# A minibinder for a Clostridium RNA polymerase sigma factor

The target, an RNA polymerase sigma factor from Clostridium: MQSKFEQLYDTYYDCVYRYIFVSVKNKRNAEDIIATVFTKIFENEDKIIEVETSKNWVFHIAYNTILDFHRKNSKVIYIENFLDIRSENFGYEGIVSS

The starting binder, 85 residues long: MSKAEKEAEKNRQVVYQMTVIRKYHQRSEKQGDKKTIKRLEELKEMVYVISDSDDEKFVKRTKKKVRKALKKIKKRIEAIAKAMQ

Co-folded model of the target and the binder:
Amino acid sequence: MQSKFEQLYDTYYDCVYRYIFVSVKNKRNAEDIIATVFTKIFENEDKIIEVETSKNWVFHIAYNTILDFHRKNSKVIYIENFLDIRSENFGYEGIVSS
Amino acid sequence: MSKAEKEAEKNRQVVYQMTVIRKYHQRSEKQGDKKTIKRLEELKEMVYVISDSDDEKFVKRTKKKVRKALKKIKKRIEAIAKAMQ
Repeated sequence: MQSKFEQLYDTYYDCVYRYIFVSVKNKRNAEDIIATVFTKIFENEDKIIEVETSKNWVFHIAYNTILDFHRKNSKVIYIENFLDIRSENFGYEGIVSS
Repeated sequence: MSKAEKEAEKNRQVVYQMTVIRKYHQRSEKQGDKKTIKRLEELKEMVYVISDSDDEKFVKRTKKKVRKALKKIKKRIEAIAKAMQ
């Protein structure tokens, strides 16, 4: 017998992955964000009535998790050295860290 | 199963294990269990290595190691929680 969390994971993993990857093209960051999303779902699985009616809730969590990720990185860097590879051409680079 | 389907299934299992690792990390932090926290950080790195690997035998073996370790950590987290009641 599958737990409700396992049912939610099986139902929503693929679409959540695609949604997050479109927003965050880095594989490691996407995996971290998706894992965070499902951690939050797991913490709240007792509140879930039906798997099929949970889509909006799941995507709300995904959306807010993406926002939190960007907020944590908002003071990061411009590519102040985005000119670094071509830095002798433009003078700076590194707006976004890898 | 196609190559793309095998890769998708690997990624799915990777994210599942990362999810479990994050859950146990939060609980171990609340319990102050530094030994388990350090072990969970090691398992997280192993999962990242699996995610980047094309070696199917290595991936399968390492996923089993992570799963076994997480079972032990789950039991430890539950034992500590019961002792704190």

The site is helical. It offers the target's aromatic Phe5, Tyr9, Tyr13, Phe38 and Phe42, the smaller Ala35 and Thr39, and charged residues including Asp10, Lys27, Glu31 and Asp32. The binder lays its first helix along this surface, while its second helix meets the area around target Lys27. All structures and effects on binding described here come from computational prediction, not from laboratory measurement.

## The aromatic patch and its charged borders

Would phenylalanine in place of binder Val20 be worth keeping? Yes, predicted binding improves greatly. Valine, on the first helix, makes no consistent contact with the target, whereas phenylalanine rests against target Phe5 and Phe42. The larger ring probably covers hydrophobic surface that valine cannot reach. Binder Thr19 also gains contact with target Phe5, while binder Asn11 loses a backbone hydrogen bond to target Tyr13. This mutant becomes the reference, the best design so far, on which new changes are made and judged.

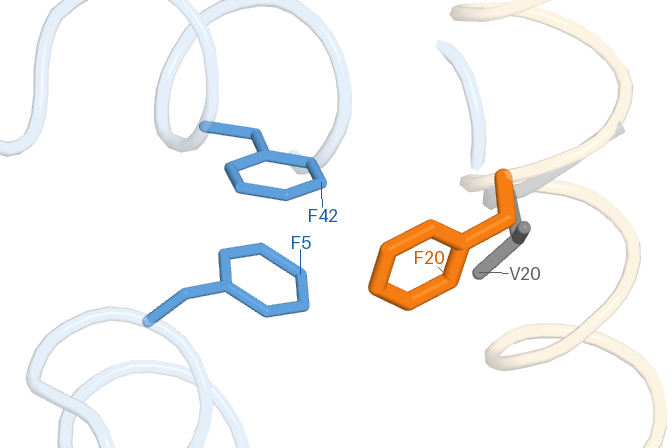
Phenylalanine (orange) in place of binder Val20 (gray), with target Phe5 and Phe42 (blue). These views use one predicted model apiece and draw its polar contacts as dashes; the text counts only contacts that most of the models share.

What does leucine in place of binder Arg12 do to binding? Predicted binding becomes much weaker. This first-helix arginine lies against target Tyr9 and Tyr13, makes backbone hydrogen bonds with them and forms a salt bridge with target Asp10. The mutant cannot be placed reliably on the target, so its contacts are unknown, but a short, uncharged side chain could not supply that bridge.

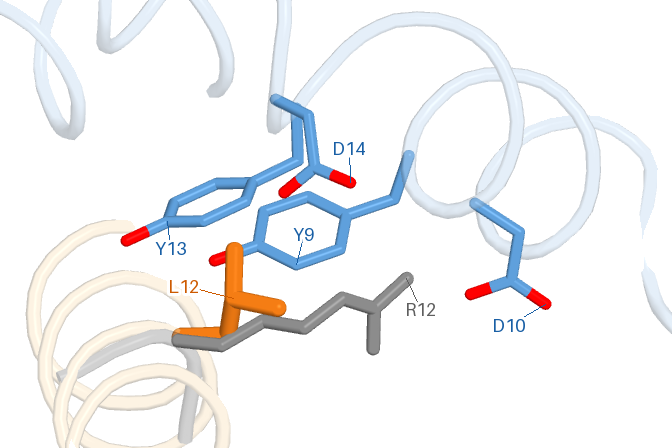
Leucine in place of binder Arg12, overlaid on the reference pose, with target Tyr9, Asp10, Tyr13 and Asp14.

Does tyrosine in place of binder Ser51 help, hurt or make no difference? It is predicted to hurt badly. Serine, on the second helix, hydrogen-bonds to target Lys27 and Glu31. No dependable binding arrangement emerges for the mutant, perhaps because a bulky ring cannot fit where the small hydroxyl sits.

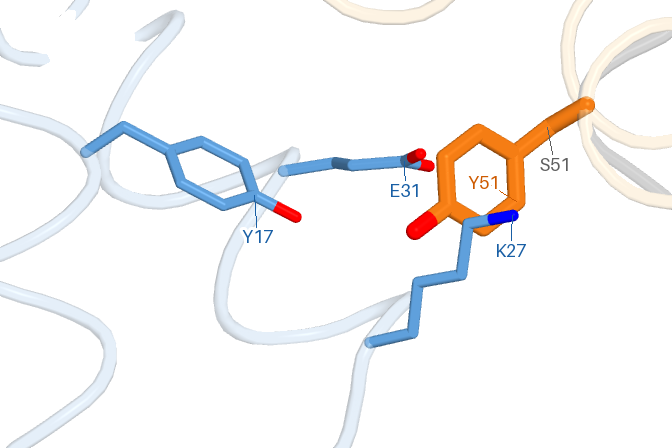
Tyrosine in place of binder Ser51, overlaid on the reference pose, with target Tyr17, Lys27 and Glu31.

Does lysine in place of binder Gln26 strengthen binding? No, predicted binding stays about the same. Glutamine, farther along the first helix, only grazes target Thr39 and Glu43, and lysine forms a salt bridge with that glutamate. A charge pair at the edge of an interface may gain little over leaving both charges in water. The reference keeps glutamine.

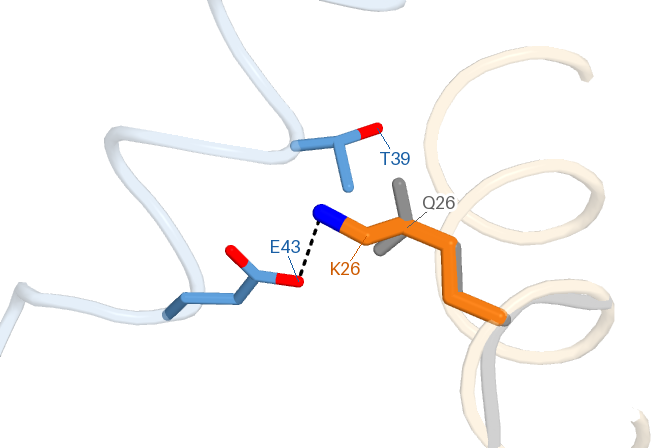
Lysine in place of binder Gln26, with target Thr39 and Glu43.

Would the mutant with arginine in place of binder Phe20 be preferred over the reference? No, the reference is predicted to bind far better. The ring that meets target Phe5 and Phe42 is gone, and the mutant's position on the target is uncertain. Burying a charge against this nonpolar patch is probably costly.

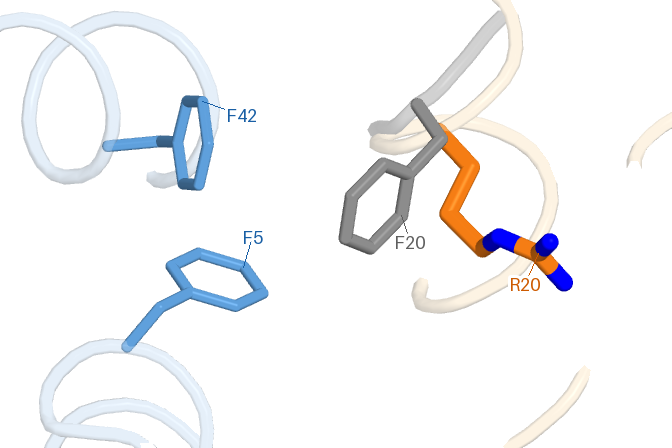
Arginine in place of binder Phe20, with target Phe5 and Phe42.

Is lysine in place of binder Arg12 worth adopting? No, computed binding declines sharply. Lysine retains the packing and backbone hydrogen bonds with target Tyr9 and Tyr13 but loses the salt bridge to target Asp10. A new hydrogen bond from binder Gln26 to target Glu43 does not compensate. Positive charge alone seems insufficient: arginine's longer reach and broad, flat tip may let it engage the tyrosines and the aspartate together.

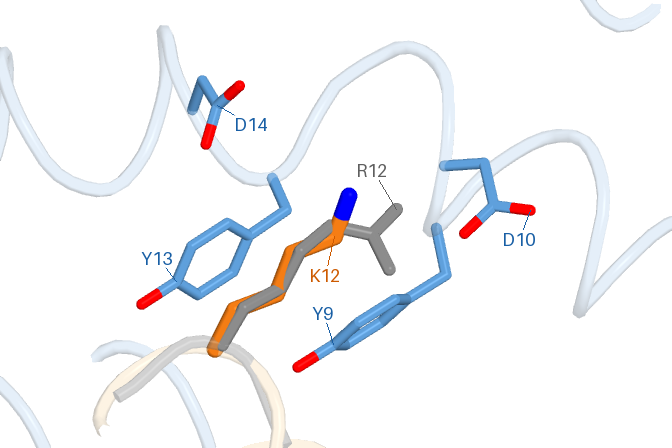
Lysine in place of binder Arg12, with target Tyr9, Asp10, Tyr13 and Asp14.

How does isoleucine in place of binder Phe20 affect binding? Modelled binding becomes weaker. Isoleucine still touches target Phe42 but no longer reaches target Phe5, suggesting that it is hydrophobic enough but too short to span the patch. Elsewhere, binder Thr19 loses its backbone hydrogen bond to target Thr39, and binder Gln26 gains a hydrogen bond to target Glu43.

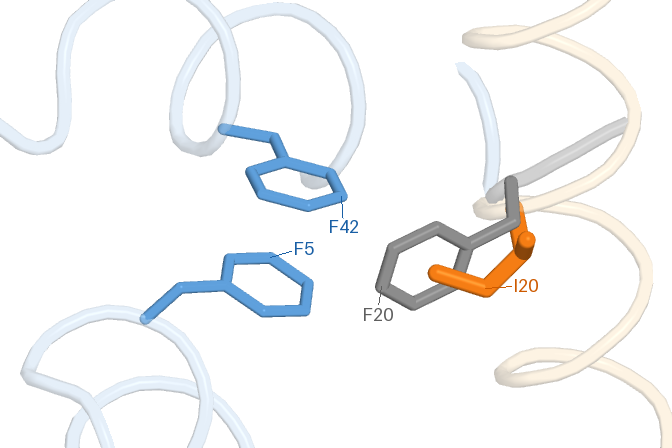
Isoleucine in place of binder Phe20, with target Phe5 and Phe42.

Is phenylalanine in place of binder Tyr16 helpful, harmful or neutral? It is very harmful to predicted binding. In the reference, this first-helix tyrosine sits against target Phe5 and Tyr9, with a backbone hydrogen bond to the latter, and also hydrogen-bonds to target Glu6. Phenylalanine preserves the other contacts but merely rests against Glu6. Removing the hydroxyl probably leaves that carboxylate beside a ring that cannot donate a hydrogen bond.

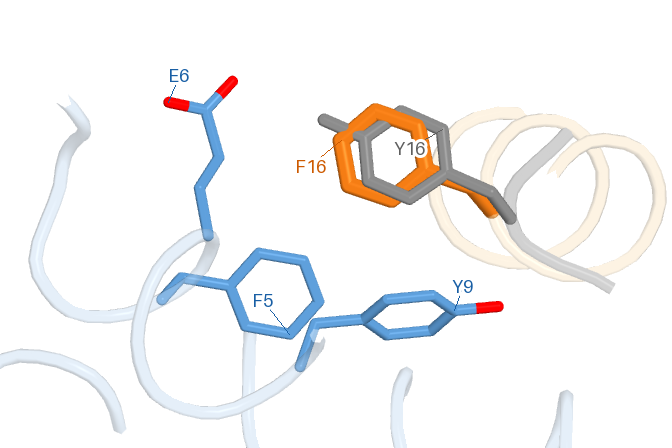
Phenylalanine in place of binder Tyr16, with target Phe5, Glu6 and Tyr9.

Does tyrosine in place of binder Phe20 make binding stronger? No, binding is predicted to weaken. Either ring contacts target Phe5 and Phe42, so the contacts do not explain the difference. One possibility is that the added hydroxyl loses access to water without finding a partner.

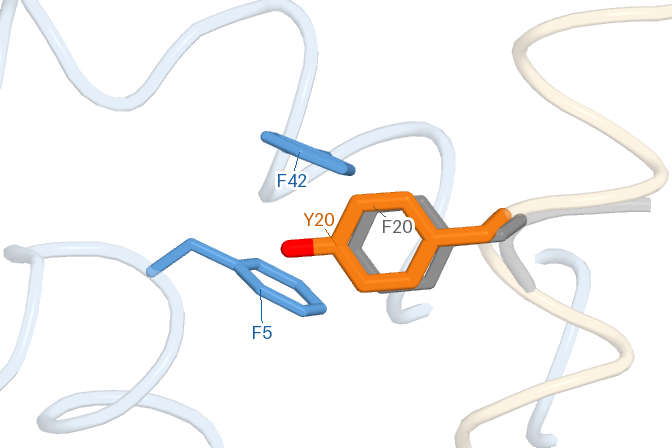
Tyrosine in place of binder Phe20, with target Phe5 and Phe42.

Would glutamate in place of binder Arg12 engage the target better than the reference does? No, the prediction favors the reference by a wide margin. The mutant has no trustworthy modelled placement. A negative side chain would presumably repel target Asp10, with which arginine pairs.

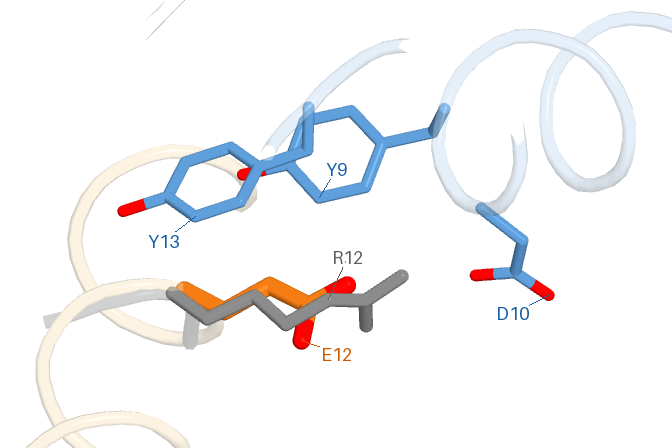
Glutamate in place of binder Arg12, overlaid on the reference pose, with target Tyr9, Asp10 and Tyr13.

## The target helix from Lys27 to Glu43 and its neighbors

Would arginine in place of binder Val14 be a change to keep? No, predicted binding falls steeply. Valine, on the first helix, only brushes target Glu31, while arginine forms a salt bridge with it. However, backbone hydrogen bonds disappear between binder Arg12 and target Tyr13 and between binder Ser51 and target Lys27. Binder Lys10 also no longer sits near the like charge of that lysine. Accommodating arginine may shift the binder enough to outweigh the new bridge.

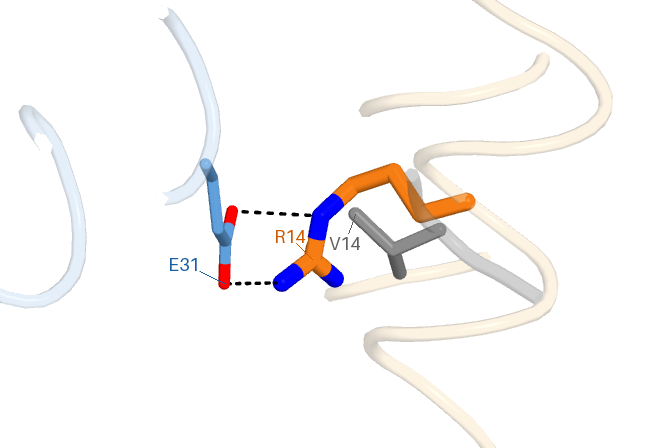
Arginine in place of binder Val14, with target Glu31.

What consequence does phenylalanine in place of binder Arg22 have? Predicted binding becomes stronger. In the reference, this first-helix arginine lies against target Ala35 and Thr36 and hydrogen-bonds to the threonine. Phenylalanine instead settles against target Asp32 and Ala35. The small alanine probably leaves a shallow surface that a flat ring covers well. This mutant, carrying Phe20 and Phe22, becomes the reference.

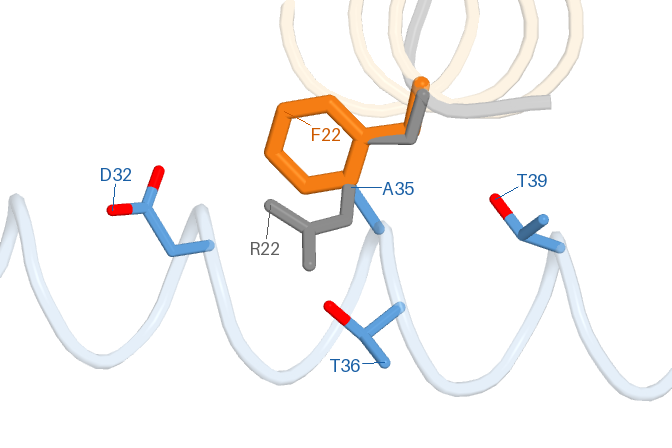
Phenylalanine in place of binder Arg22, with target Asp32, Ala35, Thr36 and Thr39.

Does methionine in place of binder Tyr16 help, hurt or leave binding unchanged? It is predicted to hurt. Methionine maintains contact with target Phe5 and Tyr9, including the backbone hydrogen bond, but the hydrogen bond to target Glu6 is lost. As with phenylalanine here, the result suggests a role for the tyrosine hydroxyl.

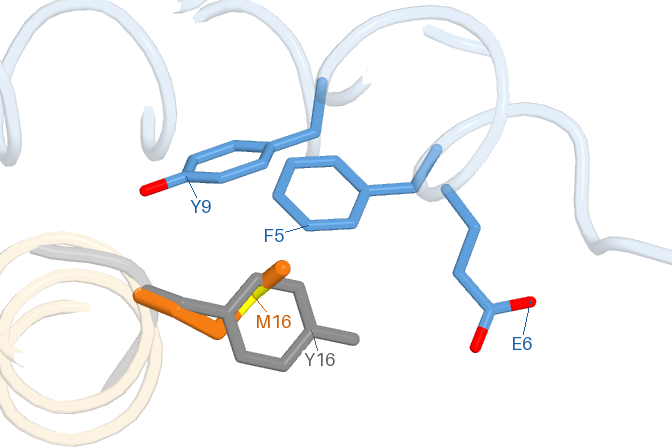
Methionine in place of binder Tyr16, with target Phe5, Glu6 and Tyr9.

Does asparagine in place of binder Ser51 tighten binding? No, computed binding gets much weaker. Asparagine still hydrogen-bonds to target Glu31 but loses serine's bonds to target Lys27. Binder Tyr48 stops packing against target Asp32, and binder Lys10 is no longer close to target Lys27. Even this modest increase in size may nudge the second helix out of position.

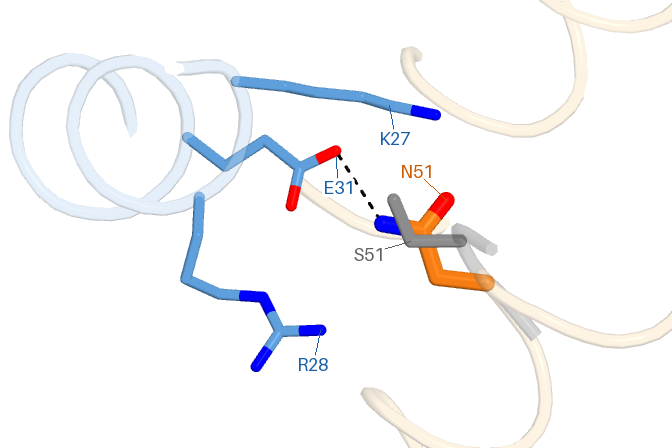
Asparagine in place of binder Ser51, with target Lys27, Arg28 and Glu31.

Is the mutant with tryptophan in place of binder Phe22 preferable to the reference? No, the reference is expected to bind far better. Whereas phenylalanine sits closely against target Asp32 and Ala35, tryptophan only skims those residues and target Thr36 and Thr39. Its larger ring system apparently cannot seat itself on this surface.

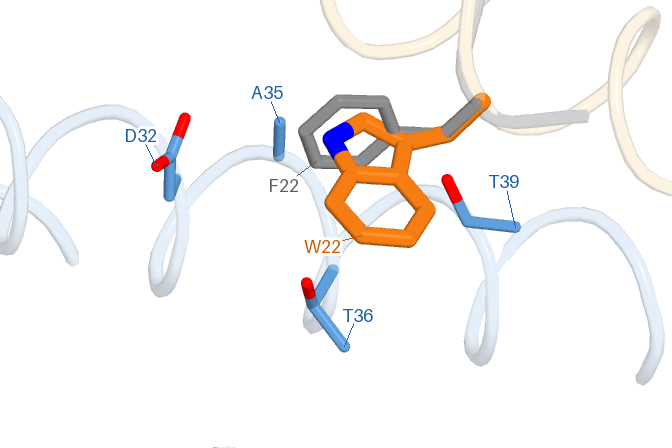
Tryptophan in place of binder Phe22, with target Asp32, Ala35, Thr36 and Thr39.

Would aspartate in place of binder Ser51 be worth keeping? No, predicted binding declines greatly. Serine's hydrogen bonds give way to a salt bridge with target Lys27, but the new negative charge also lies close to target Glu31. As with asparagine, binder Tyr48 loses its packing against target Asp32, and binder Lys10 parts from target Lys27. Repulsion and a disturbed fit probably outweigh the bridge.

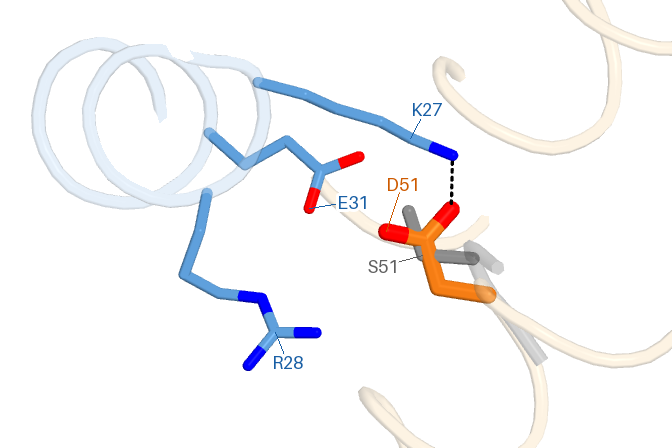
Aspartate in place of binder Ser51, with target Lys27, Arg28 and Glu31.

What happens to binding with valine in place of binder Lys23? It is predicted to become much stronger. Lysine, on the first helix, contacts target Phe42, while valine fits against both target Thr39 and Phe42. A compact nonpolar side chain plausibly suits the threonine methyl group and the neighboring ring. Binder Arg27 also gains a salt bridge to target Glu43, which may contribute, while binder Thr19 loses contact with target Phe5. The change is kept.

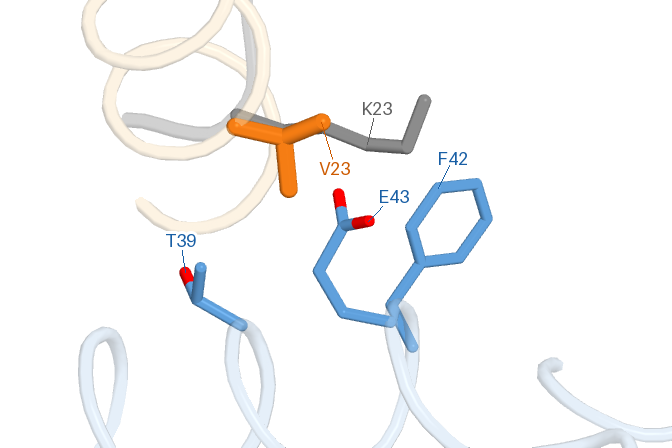
Valine in place of binder Lys23, with target Thr39, Phe42 and Glu43.

## The whole interface

The best design overall carries Phe20, Phe22 and Val23. It is predicted to bind far better than the starting binder, and its interface is modelled with confidence.

Its sequence: MSKAEKEAEKNRQVVYQMTFIFVYHQRSEKQGDKKTIKRLEELKEMVYVISDSDDEKFVKRTKKKVRKALKKIKKRIEAIAKAMQ

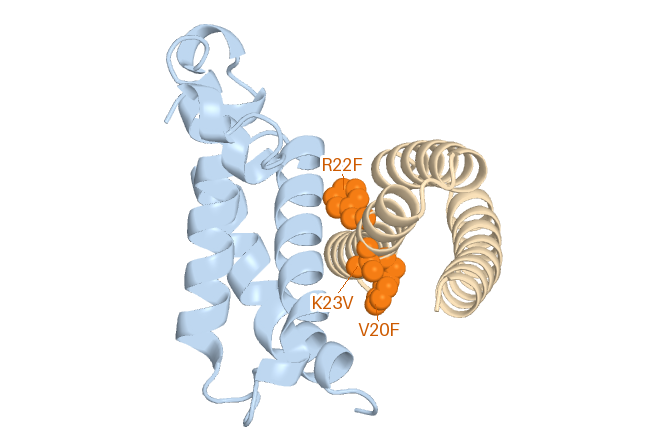
The whole final complex, with the target pale blue, the binder pale orange and the changed side chains Phe20, Phe22 and Val23 as orange spheres.

The predictions favor well-fitted nonpolar side chains on the binder's first helix: phenylalanine at 20 to span target Phe5 and Phe42, phenylalanine at 22 over target Asp32 and Ala35, and valine at 23 against target Thr39 and Phe42. Binder Val15, Met18, Thr19 and Tyr48 also line the interface, though no mutant tests them.

Around this core, the predictions favor specific polar residues. Binder position 12 suits arginine, which joins target Tyr9, Asp10 and Tyr13, and position 51 suits a small, neutral serine beside target Lys27 and Glu31. Position 16 suits tyrosine, although its hydrogen bond to target Glu6 is absent from the starting and final models, so that explanation remains tentative.

In the binder, the predictions argue against a shorter, more polar or charged side chain at 20, tryptophan at 22, arginine at 14, and added bulk or negative charge at 51. Even close substitutes, such as lysine at 12 or phenylalanine at 16, fare poorly. A new salt bridge is no guarantee of better predicted binding on this target, where the gains come with closer nonpolar packing that leaves the polar anchors in place.